# Reading a Nanobody Interface on a BolA-like Protein, One Replacement at a Time

Picture a phenylalanine lying on a strand at the surface of a protein, its greasy ring open to whatever comes near. What should a binder put around it, and what should it offer the charged residues next door? The protein is a BolA-like protein, and the binder is a nanobody (VHH). The complexes are modelled, and the verdicts on binding are calculated from those models; nothing here is measured.

Target sequence: MSLKAKLEEALTKALKPTFLELIDQSGGCGPSFVIKIVSKQFTNVKLLERHRMVNSAIAEHMPLIHSVSMKCKTPEEFHTETQNM

Starting binder sequence: QVQLQESGGGLVQAGGSLRLSCAASGSTSSINILGWYRQAPGKLRELVAAISTSDNTFYADSVKGRFTISRDNAKNTVYLQMNSLKAEDTAVYYCNAEVITFFGEIRYWGQGTQVTVSS

Predicted starting complex, target first:
């Protein structure tokens, strides 16, 4: 099972997302990912704590990861996201 | 870099069905998420459904069980099958493509297609 698949499994188990997408940005420095995650568990949770929840879920795999960036939203935020022209 | 063309909108009676299509052209291999948004008069644009290149899907609660998002990779096309349509589904529907980068995201939009549901 790939590192990406292991991360997806860990995030799914811990955070039960309604939407999850890992974008592989790996290069010469090692495995790198952007994590887009939508979970009800982020409701009324400040951004720093959302990041801690994600980091905690994938902590077992962090020694193998060069970098990670994350975009953490609730389903409500994902649904009502407004894009200005 | 990415251009989107919607089609399939129109006037339909409540309880009816429509299928929206969105053809993507240009730098389509960079797209990570395709989605359908809608905007009714006087309301903010809202996400209806999204699909990733890994076939992960999201649906707004108001459309679950009635709408289905799908994609055809060979045609670079995303579809929205809309069943059991209600008057509240009346809106302009926009196709959206999201290119996700480490530093942010780039979004591309179509021109929109009108869906009108009459009672």
């Amino acid at each position: 099972m790939s590192l990406k698949a292991k991360l997806e499994e860990a995030l799914t188990k811990a955070l039960k997302p309604t939407f999850l997408e890992l974008i592989d940005q790996s290069g010469g420095c090692g495995p790198s990912f952007v994590i887009k995650i939508v979970s009800k568990q982020f409701t009324n949770v400040k951004l720093l704590e959302r990041h801690r929840m994600v980091n905690s879920a994938i902590a077992e795999h962090m020694p193998l990861i060069h970098s990670v960036s994350m975009k953490c939203k609730t389903p409500e935020e994902f649904h009502t996201e407004t894009q200005n022209m | 870099q990415v251009q989107l063309q919607e089609s399939g909108g129109g006037l339909v009676q409540a309880g009816g069905s429509l299928r929206l299509s969105c053809a993507a052209s240009g730098s389509t291999s960079s797209i990570n998420i395709l989605g359908w948004y809608r905007q009714a008069p006087g309301k903010l644009r809202e996400l209806v459904a999204a699909i990733s290149t890994s076939d992960n899907t999201f649906y707004a609660d108001s459309v679950k069980g009635r709408f289905t998002i799908s994609r055809d990779n060979a045609k670079n096309t995303v579809y929205l099958q809309m069943n059991s349509l209600k008057a509240e589904d009346t809106a302009v529907y926009y196709c959206n493509a999201e290119v996700i980068t480490f530093f942010g995201e780039i979004r591309y939009w179509g021109q929109g297609t009108q869906v009108t549901v009459s009672s």

Residues are counted sequentially along each chain, so the binder numbers are not those of an antibody numbering scheme.

The phenylalanine is the target's F19. In the starting model, the binder surrounds it with I33 from CDR1 and S52, N56 and F58 from CDR2. Close by on the target are acidic E21, basic K36, greasy I23 and V34, and a helix carrying F78, H79 and E81. CDR3 covers the strands: binder I100 meets I23 and V34, F102 reaches V34 and S67 to S69, E98 and E105 pair with K36, and R107 pairs with E81.

Each trial changes the best design so far, called the baseline. A replacement predicted to improve binding joins the baseline; any other is set aside.

## Trial 1: N56S

Binder residue 56 is in CDR2. What happens when its asparagine becomes serine, which is smaller but still polar?

Result: the variant is predicted to bind more tightly, and it becomes the baseline. N56 packs on the target's F19 and hydrogen-bonds to E21 and to the backbone of L20; S56 keeps only the L20 bond. Hydrogen bonds from S52 and S54 to E21 also go, as does one from the backbone of L47 to H79. In exchange, N32 and I33 now pack on E21, and A50 on F19. Perhaps the smaller side chain leaves its neighbours more room.

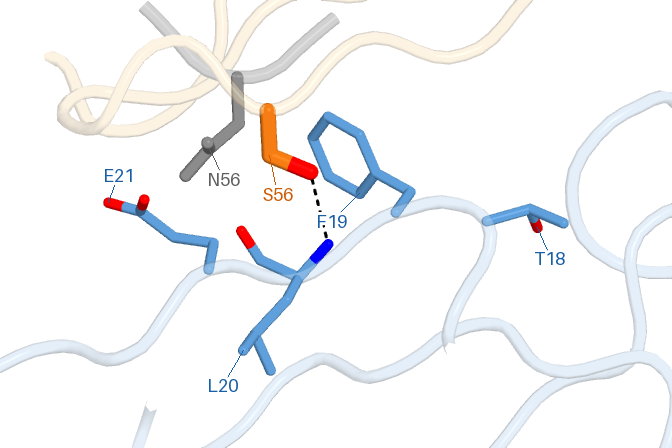
N56S, with the old side chain in gray, the new one in orange and target residues T18, F19, L20 and E21 in blue. Throughout, dashed lines are the polar contacts of just the one model drawn; a bond that most other predictions lack is treated as absent in the text.

## Trial 2: E105D

E105 is in CDR3. Aspartate carries the same negative charge on a shorter side chain. Is the charge enough?

Result: this replacement is predicted to bind much more weakly, so the baseline stays. There, E105 forms a salt bridge with the target's K71, having paired with K36 in the starting model. With D105, the model settles on no pose it trusts, so the new contacts cannot be read. The shorter reach is a likely reason.

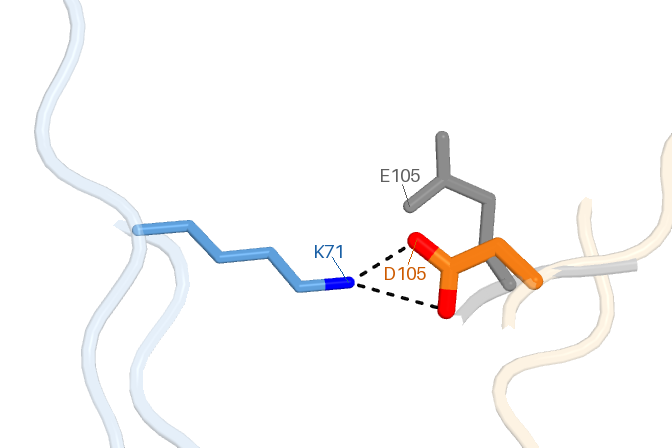
E105D beside target residue K71.

## Trial 3: R107H

R107 sits near the end of CDR3. Can histidine, which is shorter and mostly neutral at ordinary pH, stand in for arginine?

Result: it is predicted to bind much more weakly, and the baseline is unchanged. R107 forms a salt bridge with the target's E81 and packs on T82, while tolerating the like charge of nearby K36. H107 yields no dependable pose. The loss of a full positive charge facing E81 probably matters.

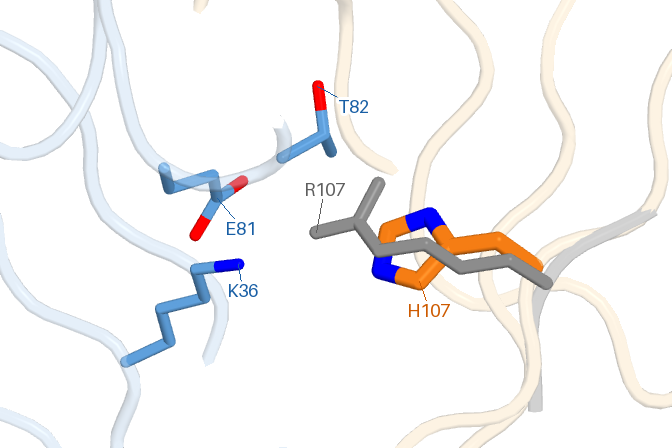
R107H, laid onto the earlier design's pose, with target residues K36, E81 and T82.

## Trial 4: N32R

N32 belongs to CDR1. What if this modest polar residue becomes a long, positively charged arginine?

Result: much weaker binding is predicted, and the replacement is dropped. N32 packs on the target's E21 and I23. An arginine could in principle pair with E21, yet the model finds no arrangement it can stand behind. The added bulk and charge beside greasy I23 may be to blame.

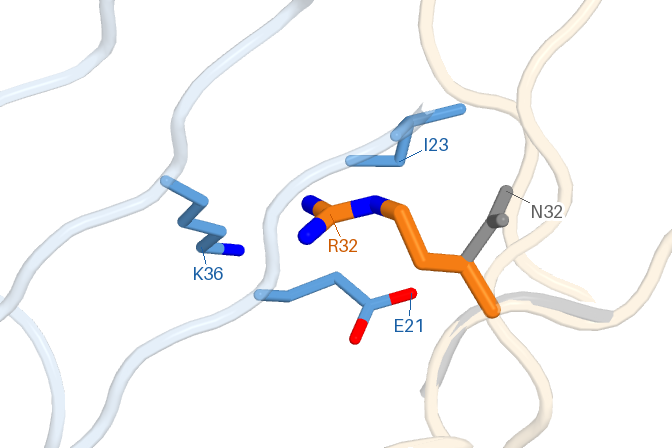
N32R, laid onto the earlier design's pose, with target residues E21, I23 and K36.

## Trial 5: I33G

Next door in CDR1 is I33. What does the interface do when isoleucine becomes glycine, which has no side chain to speak of?

Result: the variant is predicted to bind much more weakly, and the baseline holds. I33 packs on F19, E21 and K36 of the target. G33 has nothing to cover them with, and the predicted complex is no longer reliable. Losing greasy bulk against F19 is the likely cost.

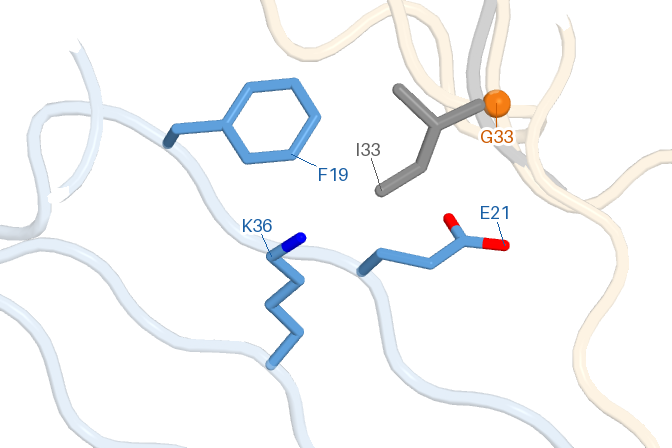
I33G, laid onto the earlier design's pose, with target residues F19, E21 and K36.

## Trial 6: R107Q

Back to position 107 in CDR3. Glutamine is polar and fairly long, but uncharged. Does that suffice?

Result: no better than histidine; it too is predicted to bind much more weakly, and is not kept. The baseline's R107 has its salt bridge with the target's E81 and its packing on T82. Q107 cannot form a salt bridge, and no trustworthy pose emerges. Polarity without charge seems not to be enough.

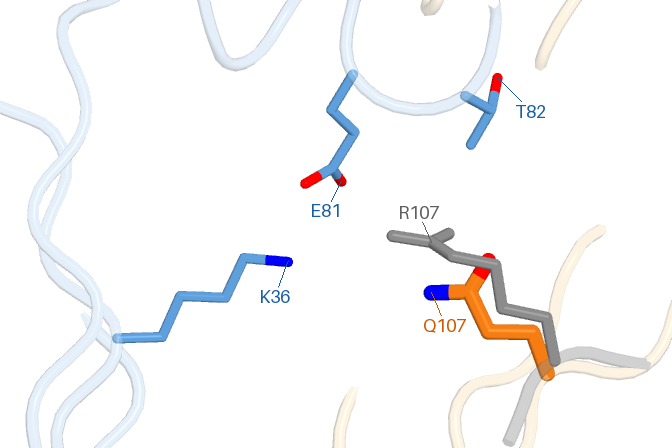
R107Q, laid onto the earlier design's pose, with target residues K36, E81 and T82.

## Trial 7: I100V

I100 is in CDR3. Valine is just as greasy and only slightly smaller. Would the target notice?

Result: by the prediction it does, for the variant is expected to bind much more weakly, and the baseline stays. I100 packs on the target's I23 and V34. V100 gives no confident placement, so its own contacts remain unknown. The missing bulk may leave that greasy patch less well filled, though the known contacts do not explain so large a drop.

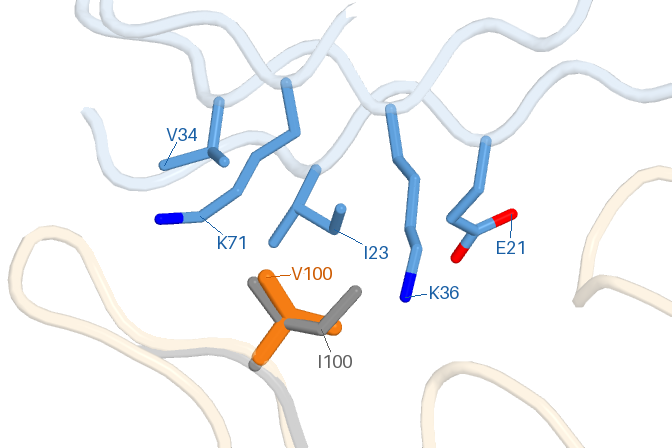
I100V, with target residues E21, I23, V34, K36 and K71.

## Trial 8: S56L

Position 56 in CDR2 now holds serine. What if it becomes leucine, larger and purely greasy, with F19 so near?

Result: the variant is predicted to bind much more weakly and goes no further. S56 hydrogen-bonds to the backbone of the target's L20. L56 gives that up and packs on F19 and L20 instead. Elsewhere, the L47 backbone regains a hydrogen bond to H79, while S52 stops packing on E21. Lost polarity may contribute, but these contacts alone do not account for the size of the fall.

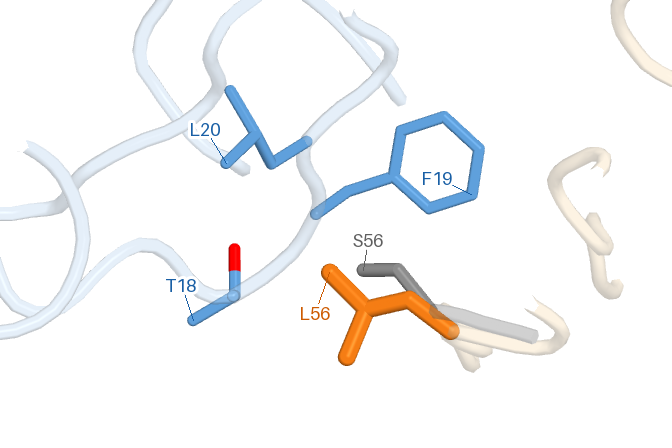
S56L, with target residues T18, F19 and L20.

## Trial 9: A50L

A50 lies at the start of CDR2. Would a bigger greasy side chain, leucine, do more than alanine?

Result: much weaker binding is predicted, so alanine remains in the baseline. A50 packs on two target rings, F19 and F78. With L50, the model offers no pose worth reading. Leucine is greasy too, so the likelier trouble is its size in a space that suits alanine.

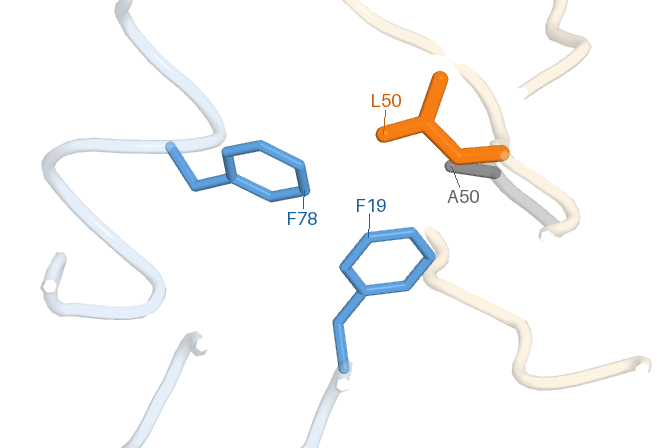
A50L, with target residues F19 and F78.

## Trial 10: I33D

I33 in CDR1 again, this time becoming aspartate, small and negatively charged. Might a charge succeed here?

Result: it is predicted to bind much more weakly, and isoleucine stays. I33 packs on the target's F19, E21 and K36. D33 could in principle attract K36, but it also brings a negative charge towards E21 and removes the greasy cover from F19. The model reaches no confident pose. As with glycine, the missing greasy bulk is a reasonable suspect.

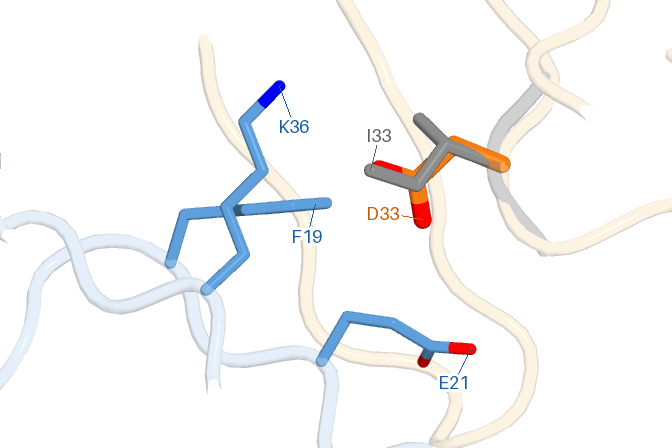
I33D, laid onto the earlier design's pose, with target residues F19, E21 and K36.

## Trial 11: G104S

G104 is in CDR3 and makes only a marginal contact with the target's K71. Does it matter if glycine becomes serine?

Result: the variant is predicted to bind more tightly, and it becomes the new baseline. S104 itself has no steady contact with the target. The changes appear nearby: T101 and F102 now pack on the target's Q25, and the F102 backbone hydrogen-bonds to it. The replacement may act through the rest of the loop, but the contacts do not show how.

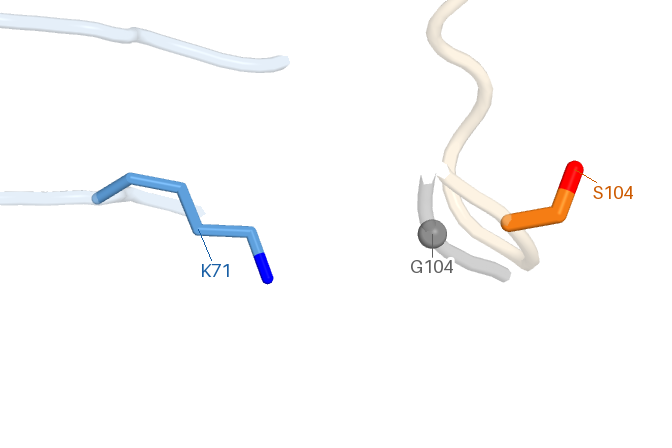
G104S, with target residue K71.

## Trial 12: F102Y

F102 is in CDR3. Tyrosine keeps the aromatic ring and adds a polar hydroxyl. Is that a help or a hindrance?

Result: neither, it seems; the variant is predicted to bind about as tightly, and the baseline keeps phenylalanine. F102 packs on the target's Q25, S32, F33, V34, S67, V68 and S69, with a backbone hydrogen bond to Q25. Y102 keeps that bond and the packing on V34, S67 and S69, while T101 loses its touch on Q25. The retained ring may be why little changes.

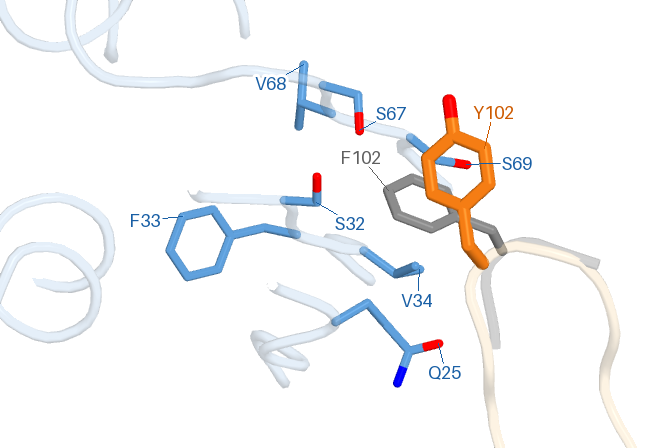
F102Y, with target residues Q25, S32, F33, V34, S67, V68 and S69.

## Trial 13: S52N

S52 is in CDR2. Asparagine is also polar, but larger. Will it fit?

Result: the prediction is much weaker binding, and serine is retained. S52 packs on the target's F19 and E21 and hydrogen-bonds to the backbone of L20. N52 leaves the model without a credible pose. Since both residues are polar, the extra size is the likelier problem.

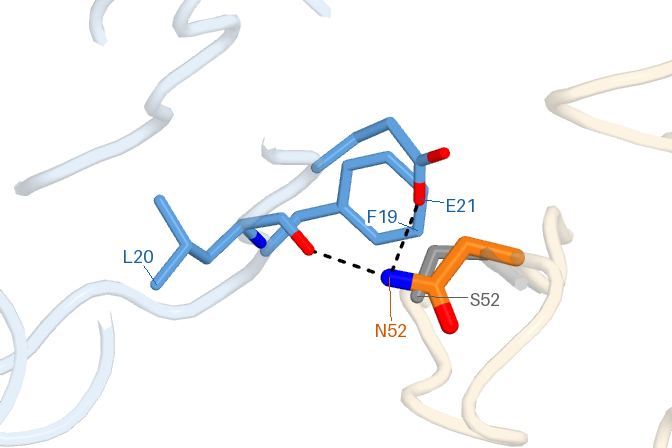
S52N, with target residues F19, L20 and E21.

## Trial 14: S56W

Position 56 in CDR2 returns, with serine becoming tryptophan: very large, aromatic, yet able to hydrogen-bond. Is that too much?

Result: no, the variant is predicted to bind more tightly, and W56 enters the baseline. S56 makes one hydrogen bond, to the backbone of the target's L20. W56 trades it for one to E8 and packs across T12, P17, T18, F19 and L20. A broad aromatic surface that keeps some polarity appears to suit this edge, where leucine does not.

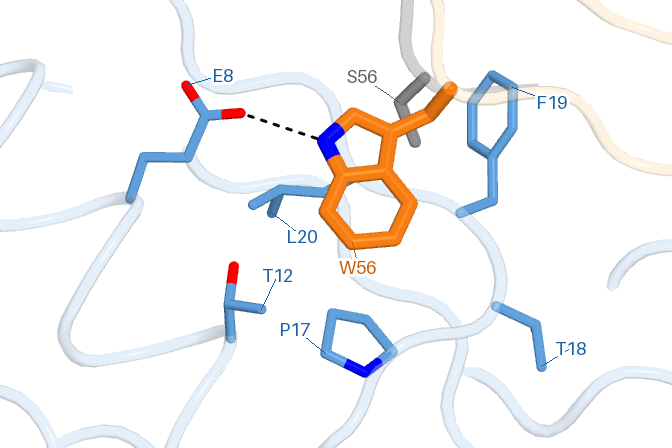
S56W, with target residues E8, T12, P17, T18, F19 and L20.

## Trial 15: F102V

F102 in CDR3 once more. Valine stays greasy but gives up the ring and much of the size. How much is lost?

Result: little, on this prediction; the variant is expected to bind about as tightly, and the baseline does not change. F102 packs on the target's Q25, S32, V34, S67, V68 and S69 and has a backbone hydrogen bond to Q25. V102 keeps only the packing on V34. The contacts do not explain why so much can go at so little cost, though greasy character is preserved.

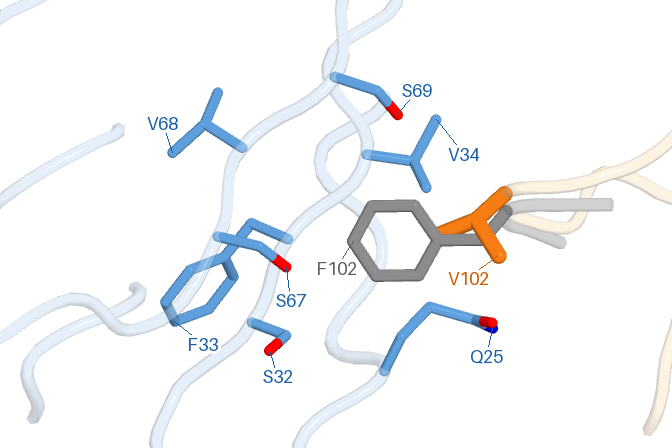
F102V, with target residues Q25, S32, F33, V34, S67, V68 and S69.

## Trial 16: T53D

T53 is in CDR2. What follows when this neutral threonine becomes negatively charged aspartate?

Result: the variant is predicted to bind much more weakly, and threonine stays. T53 is devoted to the target's E21: it packs there and hydrogen-bonds through both side chain and backbone. D53 sets one negative charge against another, and the model commits to no pose. Repulsion is the likely reason.

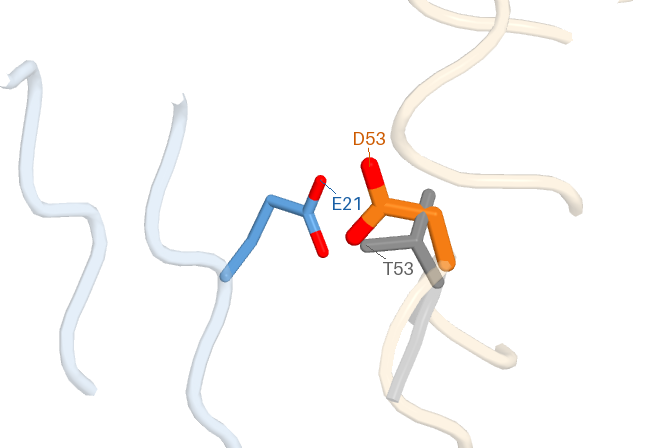
T53D, laid onto the earlier design's pose, with target residue E21.

## Trial 17: R107S

At position 107 in CDR3, what does short, neutral serine do?

Result: it is predicted to bind much more weakly, so arginine keeps its place. R107's salt bridge with the target's E81 and packing on T82 disappear; S107 hydrogen-bonds to Q83 instead. E105 gains a salt bridge with K36, but framework contacts are lost: Y37 with T82, L44 with Q83, and the R45 backbone bond to Q83. One neutral hydrogen bond seems a poor exchange for the charge pairing.

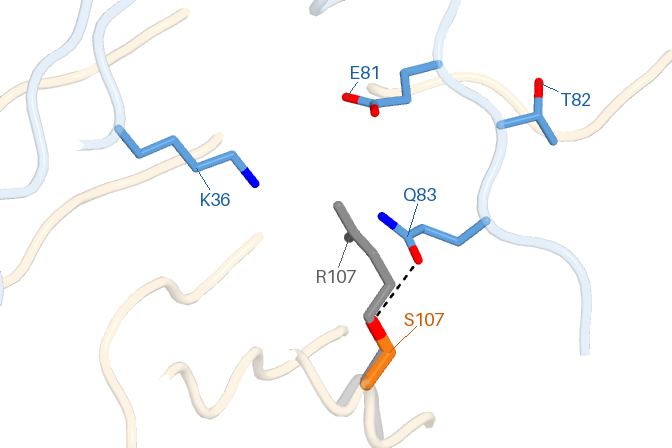
R107S, with target residues K36, E81, T82 and Q83.

## Trial 18: W56N

With tryptophan now at position 56 in CDR2, what if the original asparagine returns?

Result: the variant is predicted to bind more weakly, though the drop is not among the largest, and W56 stays. Its hydrogen bond to the target's E8 and its packing on T12, P17 and T18 vanish. N56 still packs on F19 and gains hydrogen bonds to E21 and the backbone of L20. S52 and S54 add bonds to E21, and S54 one to K4, while N32 and I33 stop packing on E21 and A50 on F19. The extra hydrogen bonds apparently do not repay the lost aromatic surface.

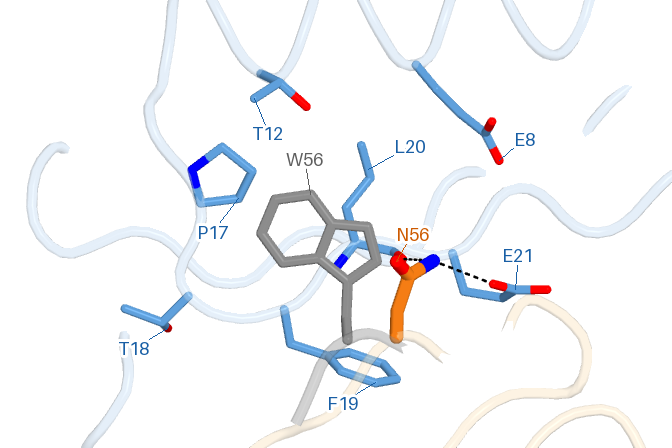
W56N, with target residues E8, T12, P17, T18, F19, L20 and E21.

## Trial 19: R107V

Can a greasy residue, valine, serve at position 107 in CDR3?

Result: this replacement is predicted to bind much more weakly, and the baseline stands. R107 offers the target's E81 a positive charge and packs on T82. V107 has no charge to offer, and no reliable pose results. The missing charge is again the simplest explanation.

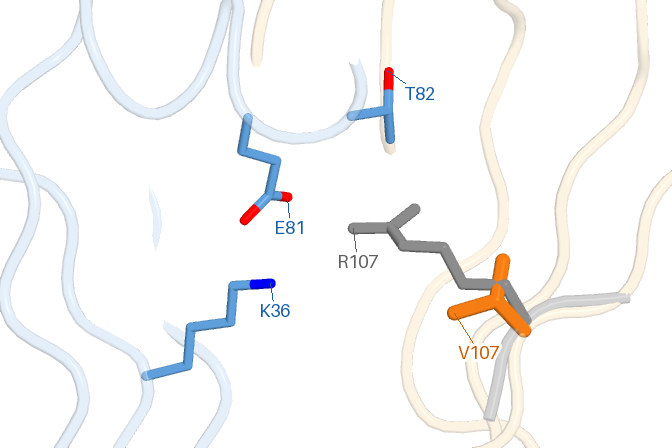
R107V, laid onto the earlier design's pose, with target residues K36, E81 and T82.

## The best design

The overall best is the baseline set by S56W. It differs from the start at two positions, N56W and G104S, and is predicted to bind much more tightly than the starting design.

Final binder sequence: QVQLQESGGGLVQAGGSLRLSCAASGSTSSINILGWYRQAPGKLRELVAAISTSDWTFYADSVKGRFTISRDNAKNTVYLQMNSLKAEDTAVYYCNAEVITFFSEIRYWGQGTQVTVSS

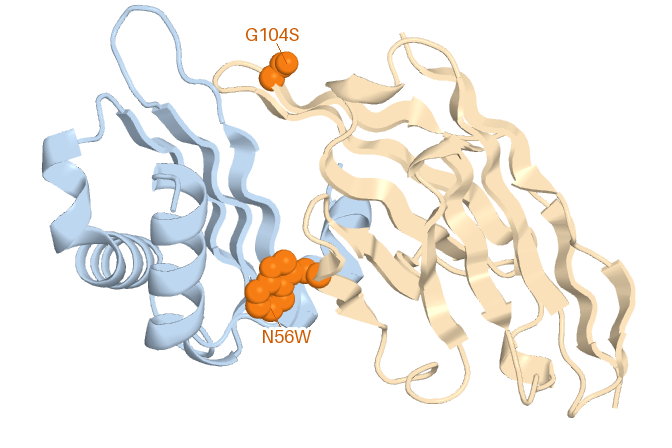
The whole final complex, target in pale blue and binder in pale orange, with the side chains that differ from the start as orange spheres.

## What this target wants from a binder

Around F19, the predictions favor close-fitting residues of particular sizes. Position 33 wants greasy bulk: isoleucine is favored over glycine and aspartate. Positions 50 and 52 want small side chains, alanine and serine, with leucine and asparagine disfavored. At position 56, tryptophan is favored over serine, and serine over asparagine, while leucine fares badly; a large aromatic with some polarity looks best.

Near E21, the predictions favor neutral polar residues: threonine at 53 rather than aspartate, and asparagine at 32 rather than arginine.

Across the strands, position 100 favors isoleucine, even over valine. Position 102 is more forgiving, with phenylalanine, tyrosine and valine predicted to perform alike. Serine at 104 is favored over glycine, for reasons the contacts leave open.

Charge matters at the edges. Position 107 favors arginine, paired with E81; histidine, glutamine, serine and valine are all predicted to be much weaker. Position 105 favors glutamate, long enough to reach K71, over aspartate. E98 pairs with K36, and F58 and L47 cover F78 and H79, but none of these three is varied, so their importance is only suggested by their contacts.

What to avoid, then, is a negative charge facing E21, extra bulk at 50 or 52, and a neutral residue opposite E81. These are leanings of a model, and whether any of these designs truly binds remains unknown.